Biochemist: The target is a bacterial dTDP-4-dehydrorhamnose 3,5-epimerase: MPLTQSGNVSARRFEIEGPLLLQVRRFGDHRGFFMETYSQRDFEAVGVTDRFVQDNHSLSATPGTLRGMHFQLPPHAQAKLVRVLRGAVLDVIVDLRRASPSFGRHVAATLTAKGAEQLYVPAGFAHGFVTLEPDTEVAYKVTDYYAPECDRGLAWDDPDLALPWPELPDGPLLSAKDRVHPRLRDLPALF

The starting design is a 63-residue minibinder: MRRRRGERNYRYIIYNDPRGKLRAVAVLESDAEEDREEAVEEFRADGYVLVSQEGRELFLERR

In silico complex, binder last:
Amino acid sequence: MPLTQSGNVSARRFEIEGPLLLQVRRFGDHRGFFMETYSQRDFEAVGVTDRFVQDNHSLSATPGTLRGMHFQLPPHAQAKLVRVLRGAVLDVIVDLRRASPSFGRHVAATLTAKGAEQLYVPAGFAHGFVTLEPDTEVAYKVTDYYAPECDRGLAWDDPDLALPWPELPDGPLLSAKDRVHPRLRDLPALF
Amino acid sequence: MRRRRGERNYRYIIYNDPRGKLRAVAVLESDAEEDREEAVEEFRADGYVLVSQEGRELFLERR
Repeated sequence: MPLTQSGNVSARRFEIEGPLLLQVRRFGDHRGFFMETYSQRDFEAVGVTDRFVQDNHSLSATPGTLRGMHFQLPPHAQAKLVRVLRGAVLDVIVDLRRASPSFGRHVAATLTAKGAEQLYVPAGFAHGFVTLEPDTEVAYKVTDYYAPECDRGLAWDDPDLALPWPELPDGPLLSAKDRVHPRLRDLPALF
Repeated sequence: MRRRRGERNYRYIIYNDPRGKLRAVAVLESDAEEDREEAVEEFRADGYVLVSQEGRELFLERR
């Protein structure tokens, strides 16, 4: 996968156009570490050009907590820049852009605090993750505010998509809302 | 897809290629041969075969 670098951040592209897997440099010494987890100049140079307006933070106590799949419609569509502060997730995104040659295809990537990965999720993608460790903390930037009239979901377990969730012996821990999202085949053209 | 629970000596990406087949890139945490062997075997158990390697990056395809 092609790699682009600027300053302390590198970005890898996928065959699906739009998403980026980023890695930031960690500077460590005997006290701990320092990272530039967002730097507009460098992130723009590697392809993250959106204006982010809000940062969100979640804690999920139980491994196997699954949040998703979520997206917001225009005019309040969101791009996201996702990282893990503690623990690890498998982060999964699905291309909902009808004109895209990759419509309905997905990317899944591990994001860990230890690895300092970030995932850039363009507007037009459904997004979800499952936690892989206890007490996992996810932080993400978004490009628009919550708009409940635009908030939508995609079934995490859509059988047509075969998303690569890890084996979860007791099943995922889900909100009530996340249990009942439609399958892709039942969504209208949205992007 | 079948994966063992969460403790890995590697990080990974899974995606569809243009034909809809699953591909993976596993990124090893070290140069240790045992770490490489463990990653390959875990992916093999899920139906992947190793296609190539570039440094610490293993490129895999699901059959």

Where does it sit?

Structural biologist: Its first strand pairs with a target strand, with binder Y12, I14 and N16 making backbone hydrogen bonds to target T110, A108 and H106. Binder R11 and E57 form salt bridges with target E117 and R12, respectively. All structures and binding effects here come from prediction, not laboratory measurement.

Biochemist: The first round is R5->D, at a binder loop position with no steady target contact. I claim it binds better than the start. Agree or disagree?

Structural biologist: Disagree; it is predicted to bind worse. No reliable pose emerges, so contacts cannot explain why.

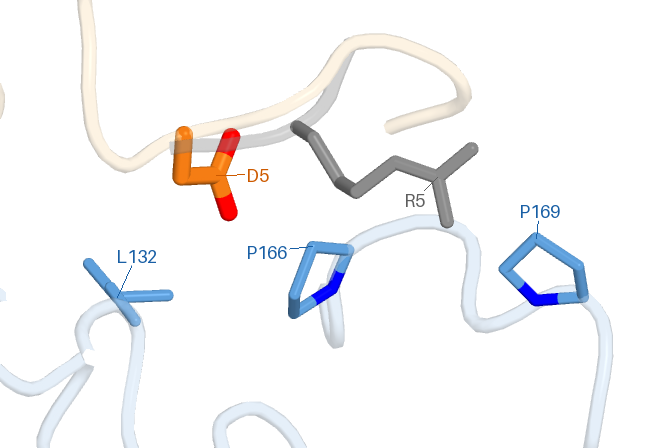
R5->D, with the old side chain gray, the new one orange, and target L132, P166 and P169 blue. Throughout, dashed lines are the polar contacts of just the one model drawn; the description keeps to bonds found in a majority of the models.

Biochemist: Binder N16 rests against target R105 and H106 and hydrogen-bonds to H106. Does the binder attach better after N16->M?

Structural biologist: No, less well in the prediction, and its placement is uncertain. Methionine lacks asparagine's amide, whose hydrogen bonds probably help hold the strand in register.

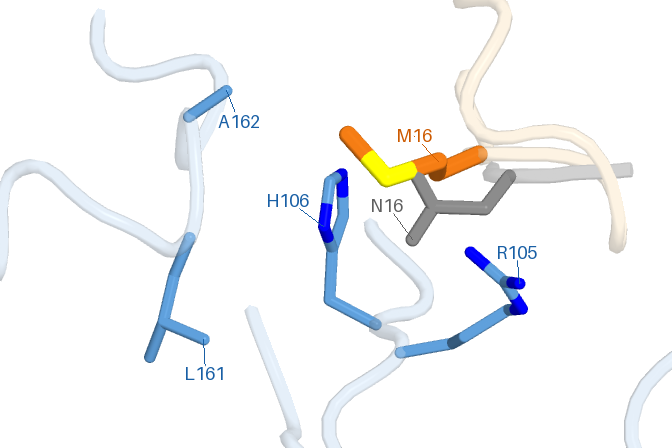
N16->M, with target R105, H106, L161 and A162.

Biochemist: Binder loop residue R3 grazes target P166 and E167, while F59, in the fourth strand, has no steady contact. Does R3->H with F59->I strengthen binding?

Structural biologist: No, computed binding weakens, so the starting design stays. There is no dependable pose, and neither replacement can be blamed alone.

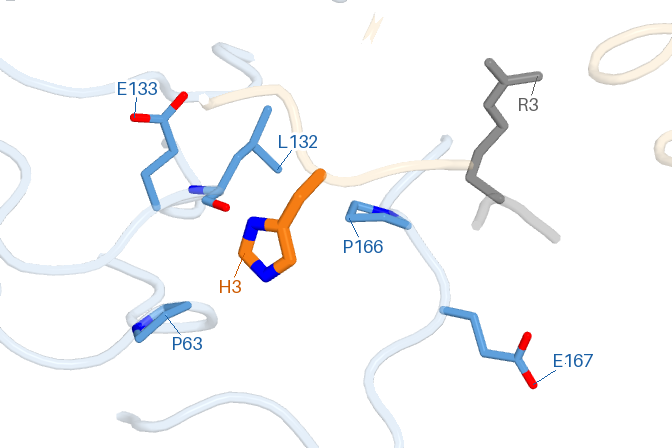
R3->H, laid onto the earlier design's pose, with target P166 and E167.

Biochemist: Binder P18, in the loop after the first strand, leans on target E15. Suppose I say P18->L makes a better binder.

Structural biologist: I agree; it is predicted to bind far better and becomes the best design so far. L18 touches target E15 and S102, and its backbone hydrogen-bonds to E15. Proline has no backbone NH to donate, so supplying one may explain the gain, along with the added packing. Binder D17 loses its backbone bond to target R105, apparently an affordable loss.

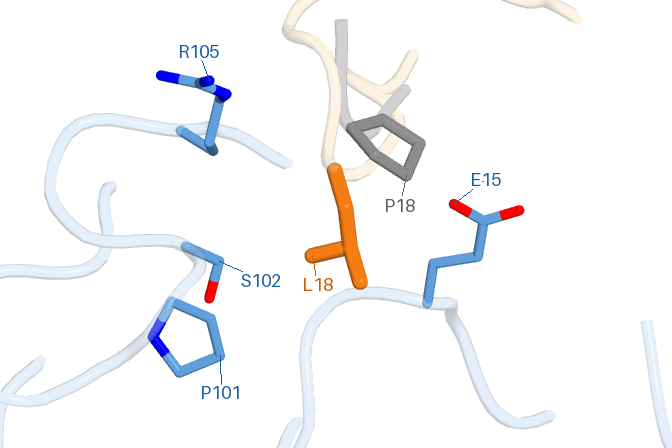
P18->L, with target E15, P101, S102 and R105.

Biochemist: Binder Y12 lies against target L90 and T110, and L18 against E15 and S102. Is attachment better with Y12->F and L18->K?

Structural biologist: No, it is modelled as far worse. F12 keeps tyrosine's contacts. K18 makes backbone hydrogen bonds to target E15 and R105 but loses leucine's packing. That loss is a plausible cause, though the missing tyrosine hydroxyl could also matter.

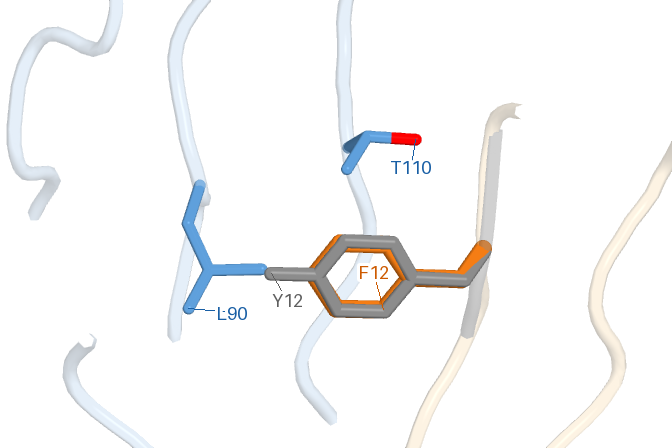
Y12->F, with target L90 and T110.

Biochemist: With binder L18 back against target E15 and S102, and E57 in the fourth strand paired with target R12, do L18->T and E57->D strengthen binding?

Structural biologist: No, predicted binding is much weaker. D57 preserves the salt bridge, while T18, like lysine, bonds through its backbone to E15 and R105 without the packing. Both rounds suggest that leucine offers more than a backbone NH, although neither isolates position 18.

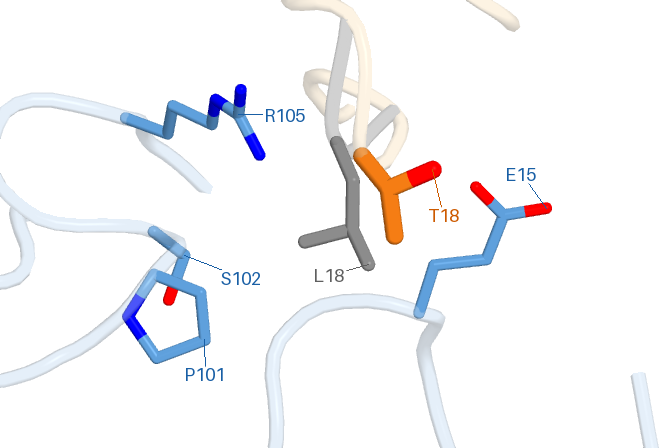
L18->T, with target E15, P101, S102 and R105.

Biochemist: Neither binder R5 nor R23, in the second strand, has a lasting target contact. My claim is that R5->L with R23->K beats the best design so far.

Structural biologist: Agreed, it is expected to bind better, and both replacements carry forward. L5 settles among target P63, G64, L132, P166 and L168, whereas K23 only brushes E15. Binder R3 and G6 gain backbone bonds to target E167 and L132, respectively, and binder R2 meets E167. Leucine probably anchors the loop on this largely nonpolar patch, which would suit arginine or aspartate poorly, but K23 may contribute.

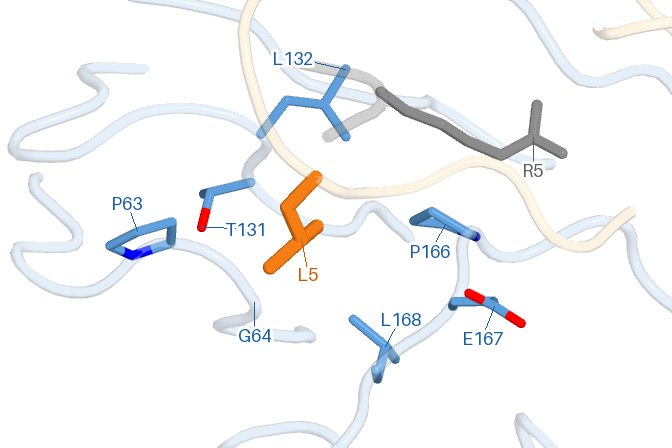
R5->L, with target P63, G64, L132, P166 and L168.

Biochemist: Binder V27, in the second strand, and R44, in the helix, also lack steady target contacts. Does it attach better after V27->M and R44->E?

Structural biologist: Yes, predicted attachment improves, making this the best design so far. M27 just grazes target R12, and E44 has no steady partner on the target. Binder R2 trades its contact with target E167 for a hydrogen bond to the W165 backbone. These small shifts don't clearly explain the gain.

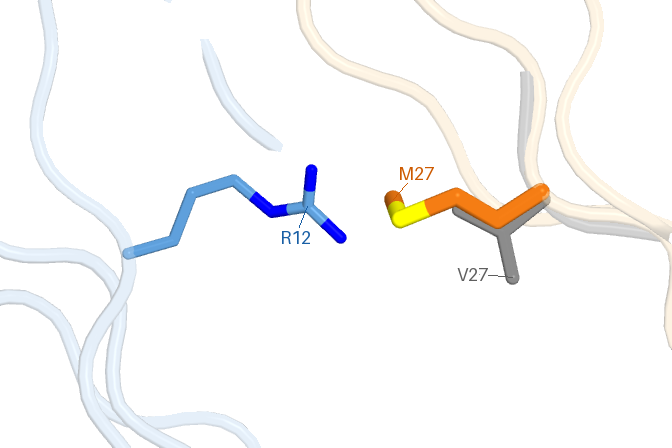
V27->M, with target R12.

Biochemist: Binder D17 ends the first strand near target E15, another negative charge. Does D17->E strengthen binding?

Structural biologist: No, modelled binding gets weaker. The like charges remain close, and binder V25 loses touch with target M1. The longer side chain may make the repulsion harder to avoid.

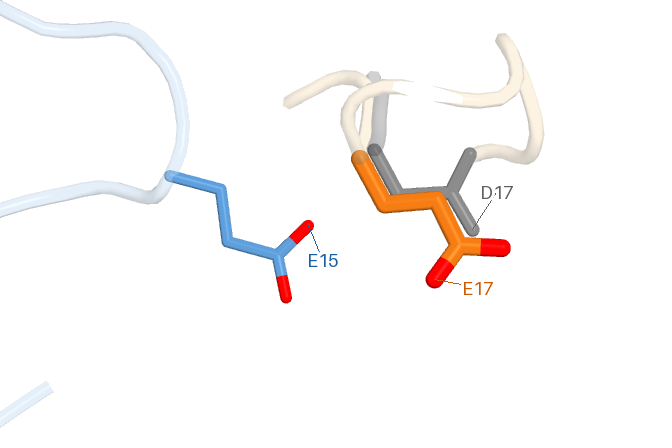
D17->E, with target E15.

Biochemist: Binder I13 nestles against target F14 and L21, and G20, in the second strand, hardly reaches target R105. I propose that I13->F with G20->Q binds better.

Structural biologist: I disagree; the prediction is far worse. F13 keeps those neighbors and adds target M1, R12 and A109, while Q20 lies against R105. Binder Y15 gains contact with target F14 and E15, but L18 loses its packing on E15, and V25 on target M1. Extra bulk at either position may disturb the surrounding fit.

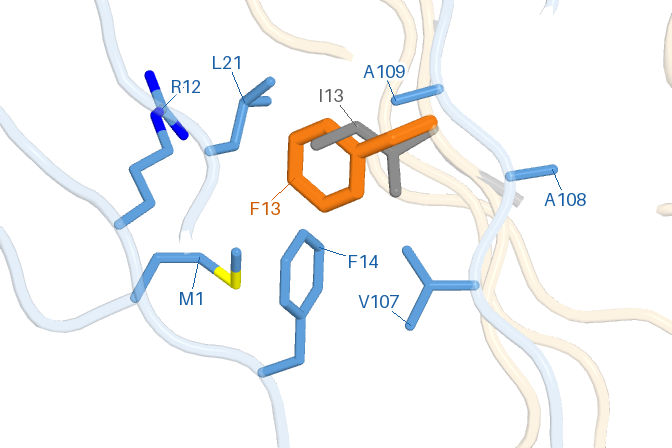
I13->F, with target M1, R12, F14, L21 and A109.

Biochemist: Binder loop residue R2 hydrogen-bonds to the backbone of target L163 and W165 and lies along P164 and P166. Binder R11 has its salt bridge to target E117. Is attachment better after R2->F and R11->H?

Structural biologist: No, it is computed to be much poorer. F2 makes only a backbone bond with target E167. H11 touches target T112 and E117, with a hydrogen bond replacing the salt bridge, and binder Y15 loses contact with target M1. Losing either arginine's polar interactions could be responsible.

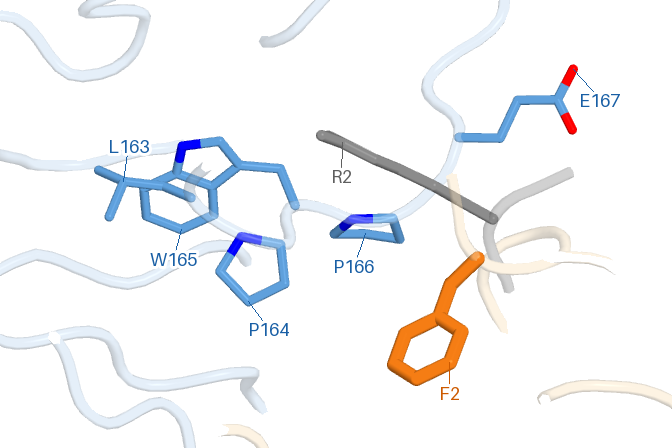
R2->F, with target L163, P164, W165, P166 and E167.

Biochemist: Binder R2 again holds target L163 through P166, and R3 pairs with the backbone of E167. Do R2->Y and R3->F strengthen binding?

Structural biologist: No, predicted binding weakens. F3 retains the backbone bond and rests on target P166, but Y2 merely skims E167. An aromatic ring seems a poor substitute for arginine's hydrogen bonds to backbone carbonyls, though position 2 again changes in company.

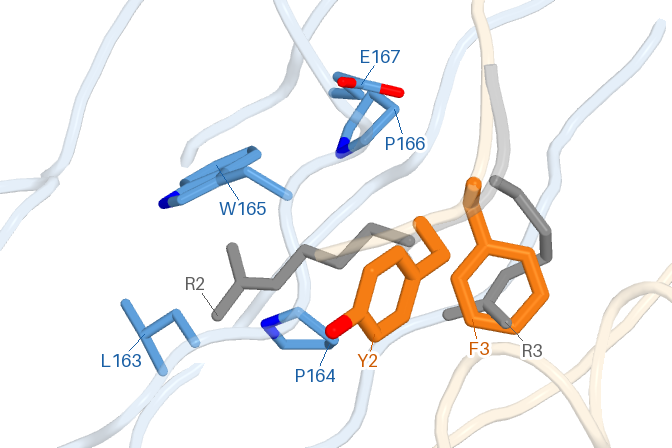
R2->Y and R3->F, with target L163, P164, W165, P166 and E167.

Biochemist: Binder Y12 covers target L90 and T110 and bonds to T110 through its backbone. I claim Y12->L improves on the best design so far. Agree or disagree?

Structural biologist: Disagree; it is expected to bind far worse. No trustworthy pose results, so I can only suggest that branched leucine cannot replace the broad, flat ring.

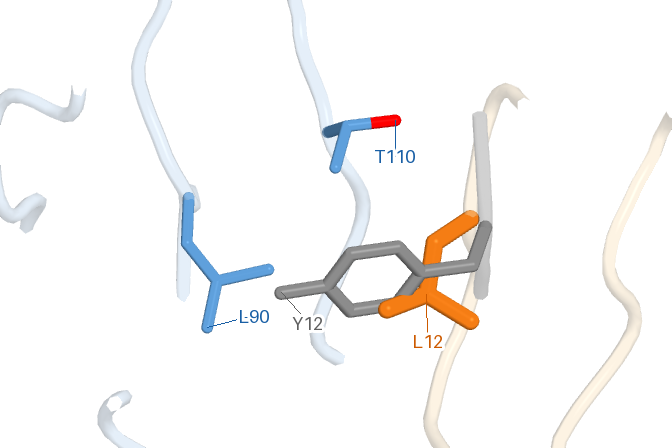
Y12->L, laid onto the earlier design's pose, with target L90 and T110.

Biochemist: Take the same tyrosine over L90 and T110. Does the binder attach better after Y12->Q?

Structural biologist: No, far less well in the model. Q12 keeps the backbone bonds to T110 but loses the packing. Binder R3 gains contact with target P166, while R2 loses its bond to W165 and V25 its contact with target M1. Together with leucine, this suggests that the ring matters and strand pairing alone is insufficient.

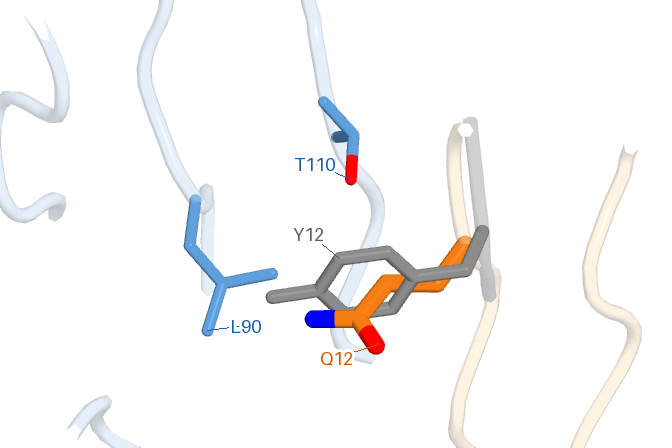
Y12->Q, with target L90 and T110.

Biochemist: Binder I14 pairs with the backbone of target A108 and touches P164. Does I14->F strengthen binding?

Structural biologist: No, computed binding is far weaker. The phenylalanine keeps both interactions and binder L22 gains contact with target A162, but binder R2 loses its bond to target W165. The ring may crowd that target loop, though the contacts hardly explain so large a drop.

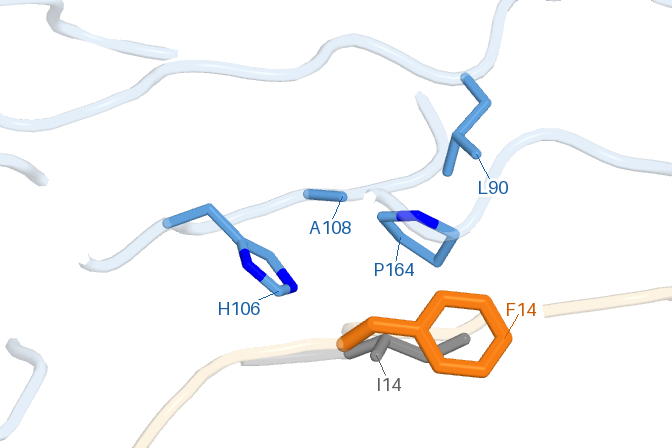
I14->F, with target L90, H106, A108 and P164.

Biochemist: Which design is best overall?

Structural biologist: The one carrying R5->L, P18->L, R23->K, V27->M and R44->E, which has a confidently modelled interface and is predicted to bind far better than the start: MRRRLGERNYRYIIYNDLRGKLKAVAMLESDAEEDREEAVEEFEADGYVLVSQEGRELFLERR

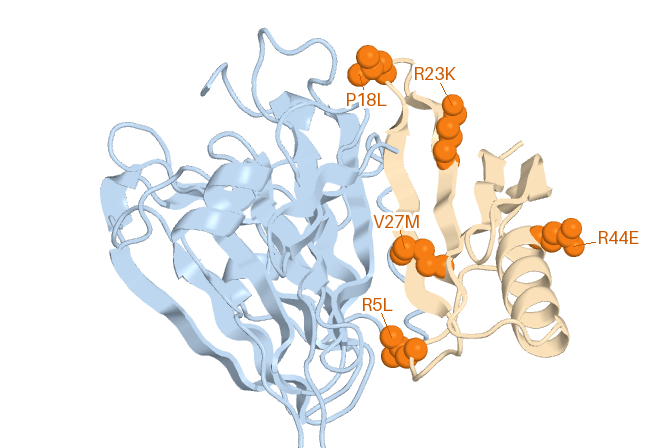
The final complex, with the target pale blue, the binder pale orange, and side chains that differ from the start as orange spheres.

Biochemist: What does this target want from a binder?

Structural biologist: The predictions favor a strand paired along target H106 to T110, carrying tyrosine at binder position 12, isoleucines at 13 and 14, and a hydrogen-bonding asparagine at 16. They favor a leucine on either side: at 18, against target E15 and S102, and probably at 5, on the patch around target L132 and P166. The best design also keeps arginine at 2 for the target's loop backbone, and salt bridges from binder R11 and E57, though those positions are only changed in paired replacements.

They disfavor proline at 18, leucine or glutamine at 12, methionine at 16, aspartate at 5 and a longer acid at 17. Phenylalanine fares poorly at 14, and paired replacements cast doubt on aromatic rings at 2 and 13 and polar side chains at 18. Touching more of the target does not by itself improve predicted binding.